# Tuning a minibinder against urease subunit gamma

The starting design is a 92-residue helical minibinder that rests its third and fourth helices against urease subunit gamma.

Target sequence: MNLTPREKDKLLISLAAIVARGRLERGVKLNHPEAVALISDFVVEGAREGRSVADLMQAGAHVVRAENCMEGVPEMLHSVQVEATFPDGTKLVTVHHPIR

Starting binder: SLSLREIFQKILKHKKEGTMTKKELREILQALIESDDVSEKTKKTVKKFAEIYFSVEGDKESPEKIAKILLFFFLVVFGDYWNDYLEWEKNN

The two are predicted to dock like this:
Amino acid sequence: MNLTPREKDKLLISLAAIVARGRLERGVKLNHPEAVALISDFVVEGAREGRSVADLMQAGAHVVRAENCMEGVPEMLHSVQVEATFPDGTKLVTVHHPIR
Amino acid sequence: SLSLREIFQKILKHKKEGTMTKKELREILQALIESDDVSEKTKKTVKKFAEIYFSVEGDKESPEKIAKILLFFFLVVFGDYWNDYLEWEKNN
Repeated sequence: MNLTPREKDKLLISLAAIVARGRLERGVKLNHPEAVALISDFVVEGAREGRSVADLMQAGAHVVRAENCMEGVPEMLHSVQVEATFPDGTKLVTVHHPIR
Repeated sequence: SLSLREIFQKILKHKKEGTMTKKELREILQALIESDDVSEKTKKTVKKFAEIYFSVEGDKESPEKIAKILLFFFLVVFGDYWNDYLEWEKNN
């Protein structure tokens, strides 16, 4: 099976998010890459569903709560930038201060 | 087969260098898949990562990007164990 680089990146985010979600559900505090994976996957899936950039930028900040992260992670993660494919094209979504 | 500690030593080397070739990435992933220290659930995740990563032909990712991708994946999968290993190395 041959994937494009963009398809590869999307699948790697999905795989990481599956692992990170399993940890979140077990009550394990998330590290920085796990939080990034969950937020990025939310944006990618939301874009495919046809949610707007503005909606995803706002909703993306409610995906991961500070109480579920290892100490220092919320303060470290200033933004998450995600290249996501919407029904009308590929766009960059930036979620500012995503862990609150 | 390599122990998990030996595999972590290889990963630490590349973390310090900041670079990794595709060949080195493949060798590390294969070592994880073959290791008796790695659970079957974790081996399945590593196999999926390898299938996805190596499905792109002609990909010319820089050695710096390859190292970042491995470290990202590794921290997601092995985060707690990696921190324990670093602490052990610091004290021994």

Binder helix 3 lays K48, F49 and I52 along a hydrophobic strip formed by target L11, L12 and L15. Binder S55 pairs backbones with target L3, and in the following loop D59 and E61 form salt bridges with target K8. From binder helix 4, F72, L75 and V76 cover a patch around target A16 and P33, with backbone hydrogen bonds to target R23 and N31 alongside.

Every verdict on binding here is computed from a predicted structure, with nothing measured. Each variant is built on the parent, meaning the best design so far, and compared with it. Residues belong to the binder unless marked as the target's.

## Variant 1: I52G+S55F

I52 nestles among target K8, L11 and L12, while S55 hydrogen-bonds to target L3. The variant underperforms the parent in silico, and no reliable binding arrangement emerges. Glycine probably costs both hydrophobic contact and helix stability, though the bulky phenylalanine may contribute.

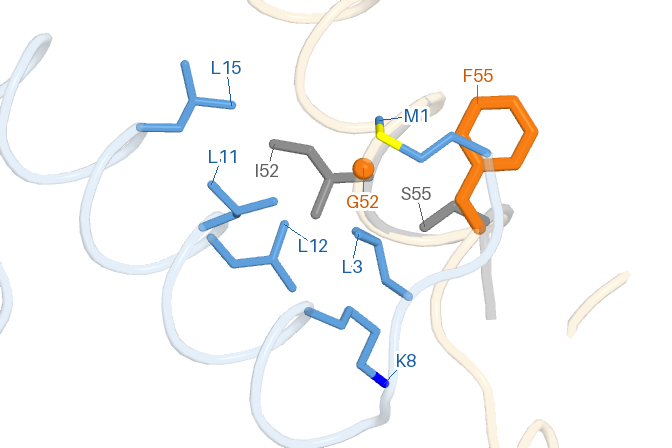
I52G+S55F laid onto the parent's pose near target L3, K8, L11 and L12, with old side chains gray, new ones orange and target residues blue. In every panel, a dashed line is a polar contact in that particular model; the description keeps to bonds found in a majority of the models.

## Variant 2: F72W+V77D

F72 sits against target A16, P33 and V36, and the V77 backbone bonds to target R23. In silico, the pair underperforms and leaves the binder's placement uncertain. Tryptophan may be too large for this patch, or aspartate may be costly to bury, even near an arginine.

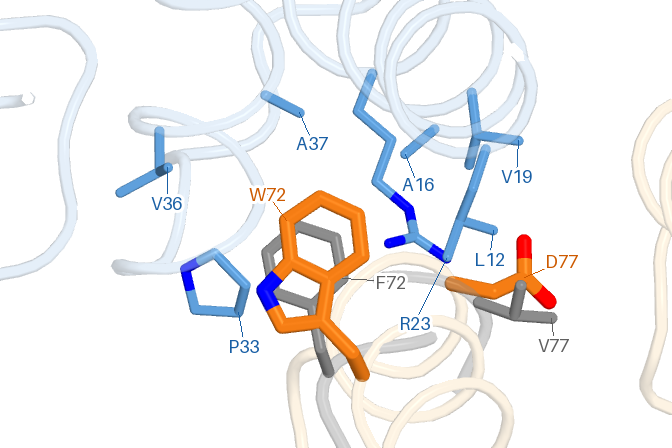
F72W+V77D beside target A16, R23, P33 and V36.

## Variant 3: T45I+I69L

T45 only grazes target L15 and V19, and I69 has no consistent partner on the target. This variant outperforms the parent computationally, so both swaps carry forward.

I45 now rests firmly against target L15 and V19, and L69 reaches target L12. Isoleucine keeps threonine's branching but offers a larger, wholly nonpolar surface, while leucine branches farther from the backbone than isoleucine. Either swap could help by covering more of the hydrophobic strip.

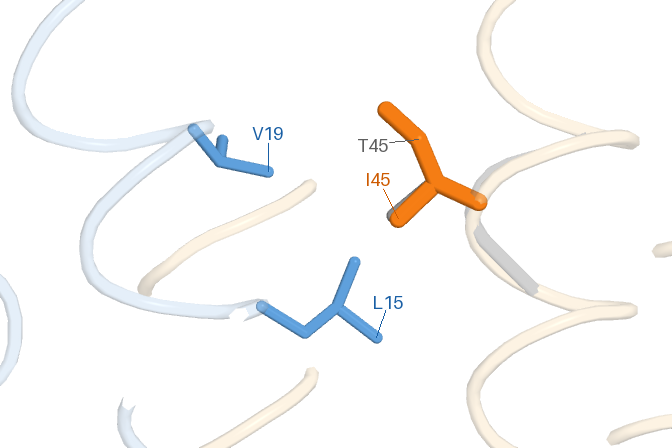
T45I facing target L15 and V19.

## Variant 4: I45W+N83M

I45 covers target L15 and V19, while N83 in helix 5 brushes target M70. The modelled result underperforms by a wide margin, with no dependable docking. An indole ring may crowd the target helix, but its effect cannot be separated from the methionine's.

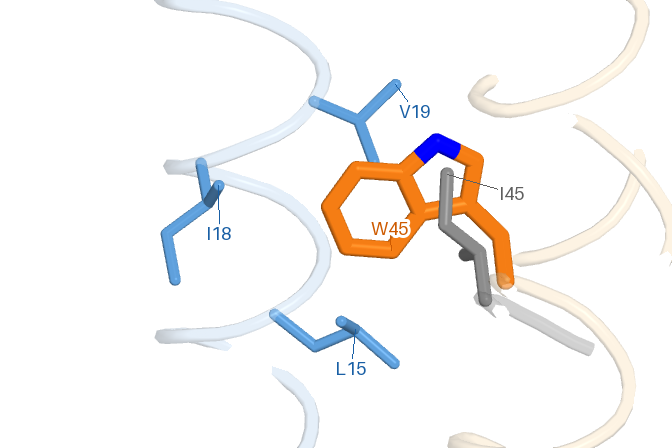
I45W next to target L15, I18 and V19.

## Variant 5: Y53D+V77Y

Y53 lightly contacts target K8, and V77 offers its backbone to target R23. Together the swaps underperform badly in silico, and the complex no longer takes a well-defined shape. Aspartate is a poor helix former, and tyrosine may not fit where valine does, so either could be responsible.

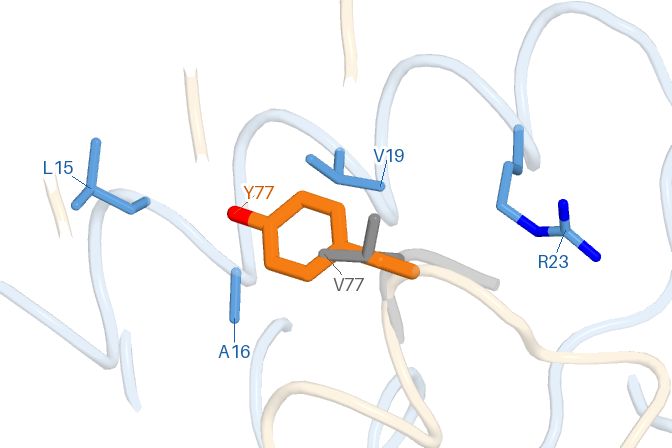
V77Y near target L15, A16, V19 and R23.

## Variant 6: S55E+E89K

In this parent, S55 touches target L3 without the backbone hydrogen bond of the starting design, and E89 makes no lasting target contact. The variant strongly outperforms in silico and becomes the new parent.

E55 regains the backbone bond to target L3, while K89 stays off the interface. Elsewhere, Y53 settles against target K8, the G79 backbone bonds to target N31, and W82 leans on that same asparagine. The binder seems better seated at both ends, though neither swap can claim the credit alone.

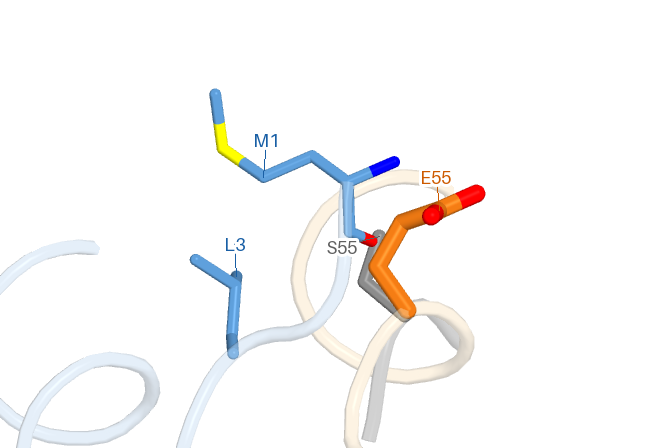
S55E alongside target M1 and L3.

## Variant 7: L4G+T42D+E55S

Neither L4 nor T42 regularly meets the target, and E55 pairs backbones with target L3. The trio outperforms the parent in the calculations and is kept, returning position 55 to serine.

S55 holds the same bond, so that interaction does not require glutamate. V56 picks up target L3 and T4, while V76 loses target E34. G4 and D42 remain out of contact, and the interface offers no clear explanation for the gain.

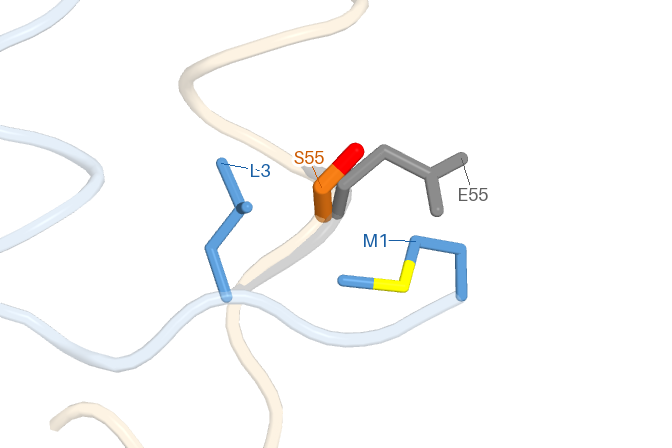
E55S alongside target M1 and L3.

## Variant 8: I45W+F49V+E57L

I45 lies against target L15 and V19, F49 against target L12, and E57 against target N2. This combination underperforms heavily in silico.

W45 adds target I18 to its neighbours, but V49 leaves target L12 and only skims target L15, and L57 just grazes target K8. I52 shifts toward target L15, losing target K8 and L12, and Y53 also lets go of that lysine. Adding bulk at one turn and removing it at the next plausibly tilts helix 3 out of its seat.

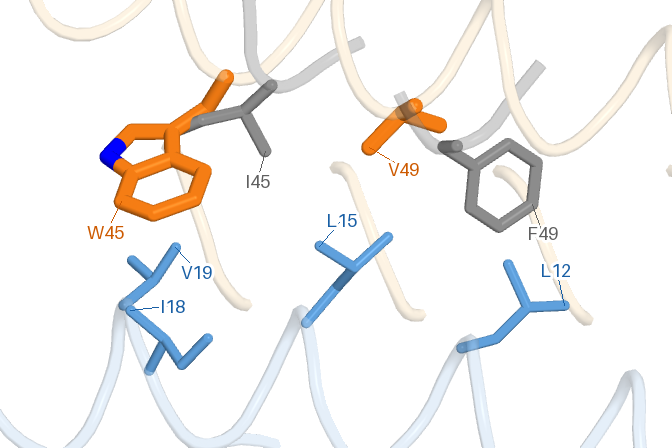
I45W+F49V with target L12, L15, I18 and V19.

## Variant 9: I52V+L75P+V76S

I52 contacts target K8, L11 and L12. L75 and V76 both touch target P33 and bond through their backbones to target N31 and R23, respectively, with V76 also covering target A16 and V19. The prediction has this variant underperforming severely, without a trustworthy pose. Proline probably distorts helix 4, while the other swaps remove hydrophobic surface.

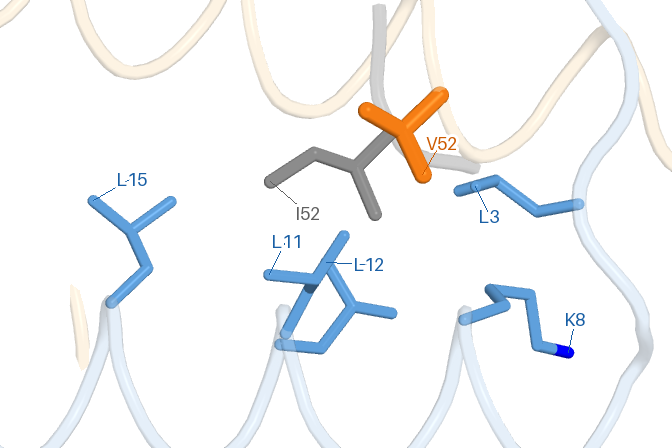
I52V laid onto the parent's pose among target K8, L11 and L12.

## Variant 10: E57V+L75K

E57 rests on target N2, and L75 lies against target P33 while bonding to target N31. In silico the variant greatly underperforms, and the binder cannot be placed with confidence. Lysine could in principle keep the backbone bond, but its charge may suit the proline surface poorly. Valine might also alter the loop.

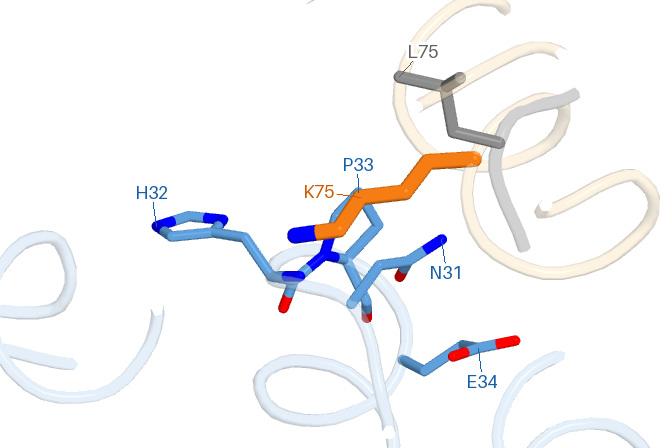
L75K laid onto the parent's pose by target N31, H32, P33 and E34.

## Variant 11: S55I+W82Y

S55 bonds to target L3, while W82 spreads across target N31, H32, P33, M70 and M76. These swaps leave the design underperforming sharply in the model.

I55 still touches target L3 but loses the hydrogen bond, and Y82 no longer reaches target M76. Also gone are the V56 contact with target T4 and the G79 bond to target N31. Branching at 55 may disturb the backbone pairing, and the smaller ring at 82 may cover too little.

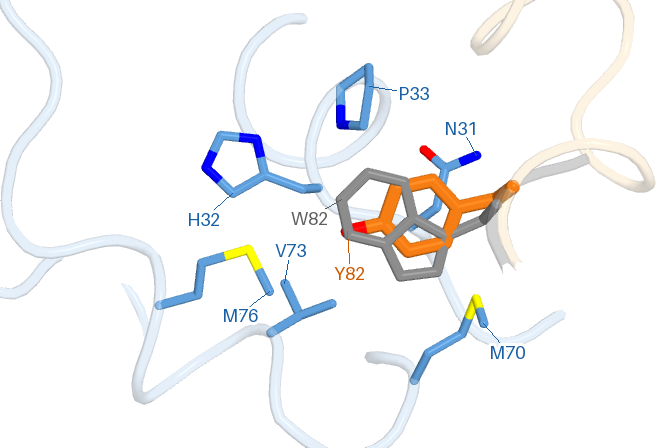
W82Y amid target N31, H32, P33, M70 and M76.

## Variant 12: F72P+V77P

F72 fills the patch at target A16, P33, V36 and A37, and V77 bonds to target R23. Computationally, the double swap underperforms by a long way, yielding no credible complex. Proline lacks the amide hydrogen that helices rely on, so helix 4 likely deforms as well as losing its aromatic contact.

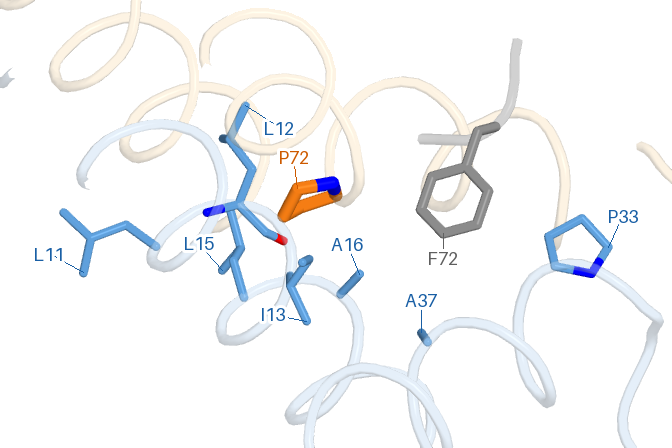
F72P laid onto the parent's pose near target L12, A16, P33 and A37.

## Variant 13: V56L+L86F

V56 tucks against target L3, T4, P5 and K8, whereas L86 scarcely reaches target M76. The variant underperforms in silico.

F86 makes fuller contact with target M76, but L56 retains only target P5 and K8, and S55 loses its bond to target L3. The longer leucine may push the target's N-terminal segment away, outweighing any benefit from phenylalanine.

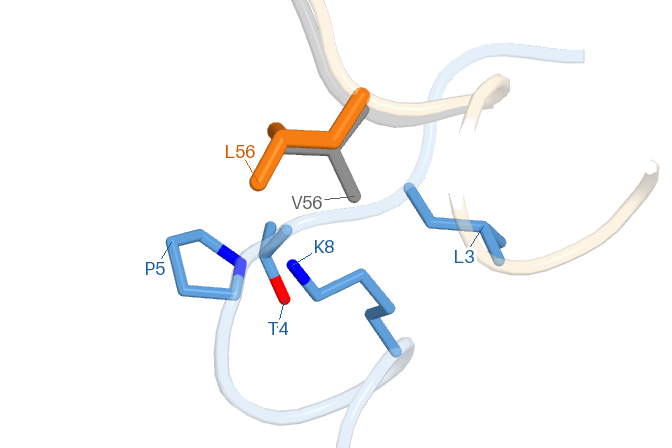
V56L against target L3, T4, P5 and K8.

## Variant 14: E57K+L69K

E57 touches target N2, and L69 touches target L12. The computed outcome is roughly a tie, so the parent stays.

K57 only brushes target N2 and L3. K69 forms a salt bridge with target D9 but also approaches the positive target K8. The attraction may simply offset that repulsion and the lost hydrophobic contact.

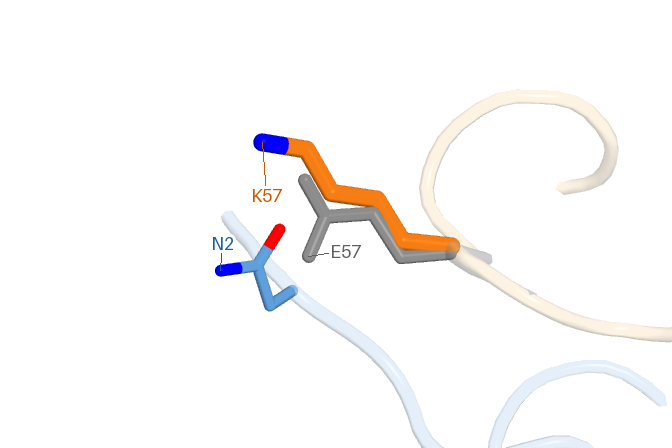
E57K beside target N2.

## Variant 15: K41E+N83I

K41 sits near the similarly charged target R26, and N83 makes glancing contact with target M70. This variant about matches the parent in silico, and neither swap is kept.

E41 removes the repulsion without finding a steady partner, while I83 settles onto target M70. Both look helpful on paper, so these positions may be too peripheral to matter much.

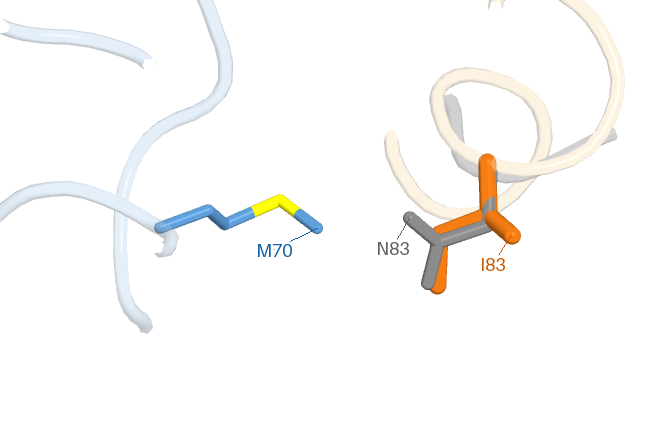
N83I next to target M70.

## Variant 16: I45V+E57M

I45 meets target L15 and V19, and E57 meets target N2. Predicted performance is essentially level, leaving the parent in place.

V45 and M57 keep those same partners, although V56 loses target T4. Valine apparently supplies enough branched hydrophobic surface at 45, and the charge at 57 seems dispensable.

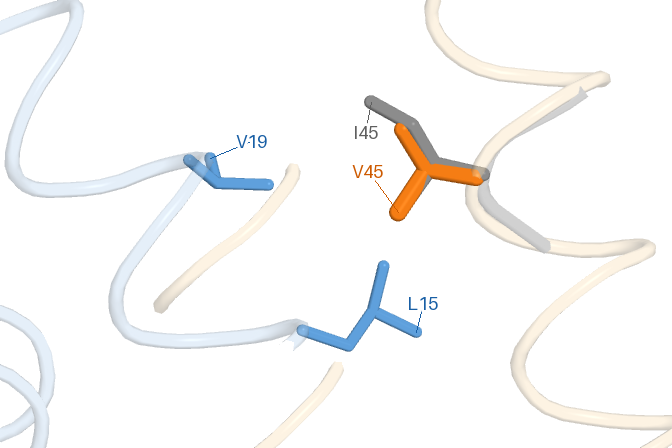
I45V facing target L15 and V19.

## Variant 17: Y53P+D59L

Both Y53 and D59 engage target K8, the first through close contact and the second through a salt bridge. The variant underperforms drastically in silico.

P53 touches target L3 instead, and L59 merely grazes target K8. S55 and V56 lose hold of target L3, backbone bond included. A new salt bridge from K65 to target D9 and renewed V76 contact with target E34 do not compensate. Proline probably bends the end of helix 3, while leucine cannot pair with a charge.

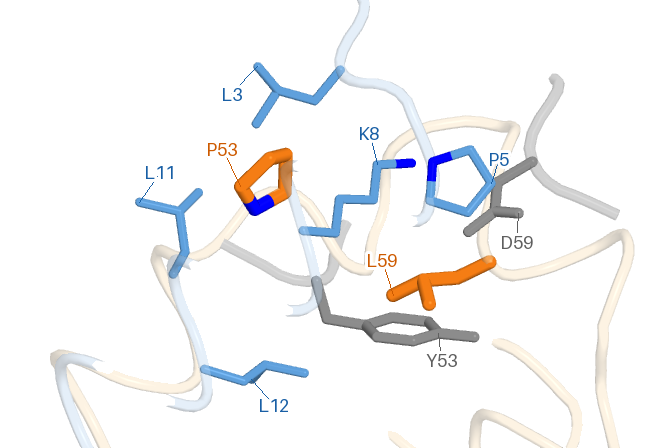
Y53P+D59L near target L3, P5 and K8.

## The resulting design

The best design overall is variant 7, which far outperforms the starting binder in silico and has a confidently predicted interface. Relative to the start, it carries L4G+T42D+T45I+I69L+E89K.

Final binder: SLSGREIFQKILKHKKEGTMTKKELREILQALIESDDVSEKDKKIVKKFAEIYFSVEGDKESPEKIAKLLLFFFLVVFGDYWNDYLEWKKNN

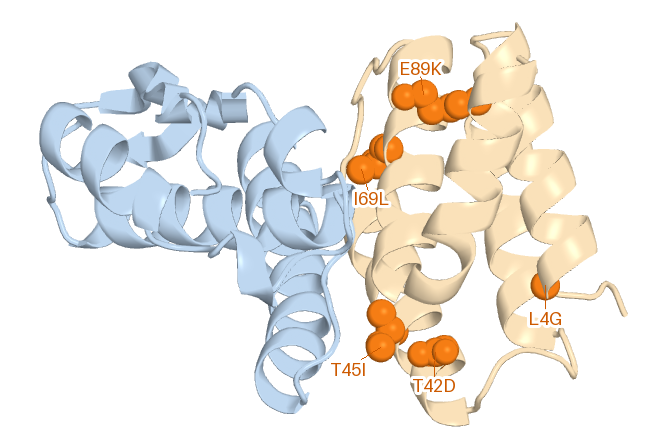
The whole final complex, with the target pale blue, the binder pale orange and side chains that differ from the start as orange spheres.

## What this target wants from a binder

The predictions favor close hydrophobic coverage of target L11, L12, L15 and V19. That means a compact branched residue at binder position 45, either isoleucine or valine, supported by F49, I52 and L69. Next door, aromatic F72 and aliphatic L75 and V76 cover the region around target A16 and P33, and the broad ring of W82 extends to target M70 and M76.

The favored designs also hold the polar edges. Acidic residues at 59 and 61 meet target K8, and the backbone from 75 to 79 bonds to target R23 and N31. Serine or glutamate at 55, with valine at 56, allows backbone pairing with target L3. Positions 41, 57, 69 and 83 tolerate some change.

Because the swaps come in groups, individual blame remains an inference. Still, the predictions argue against prolines or glycine in the contact-bearing stretches of helices 3 and 4, tryptophan at 45, smaller residues at 49, 52 or 82, and polar or charged replacements at 75 to 77. An extra contact is unlikely to improve predicted binding if it unseats helix 3 or breaks the pairing with target L3.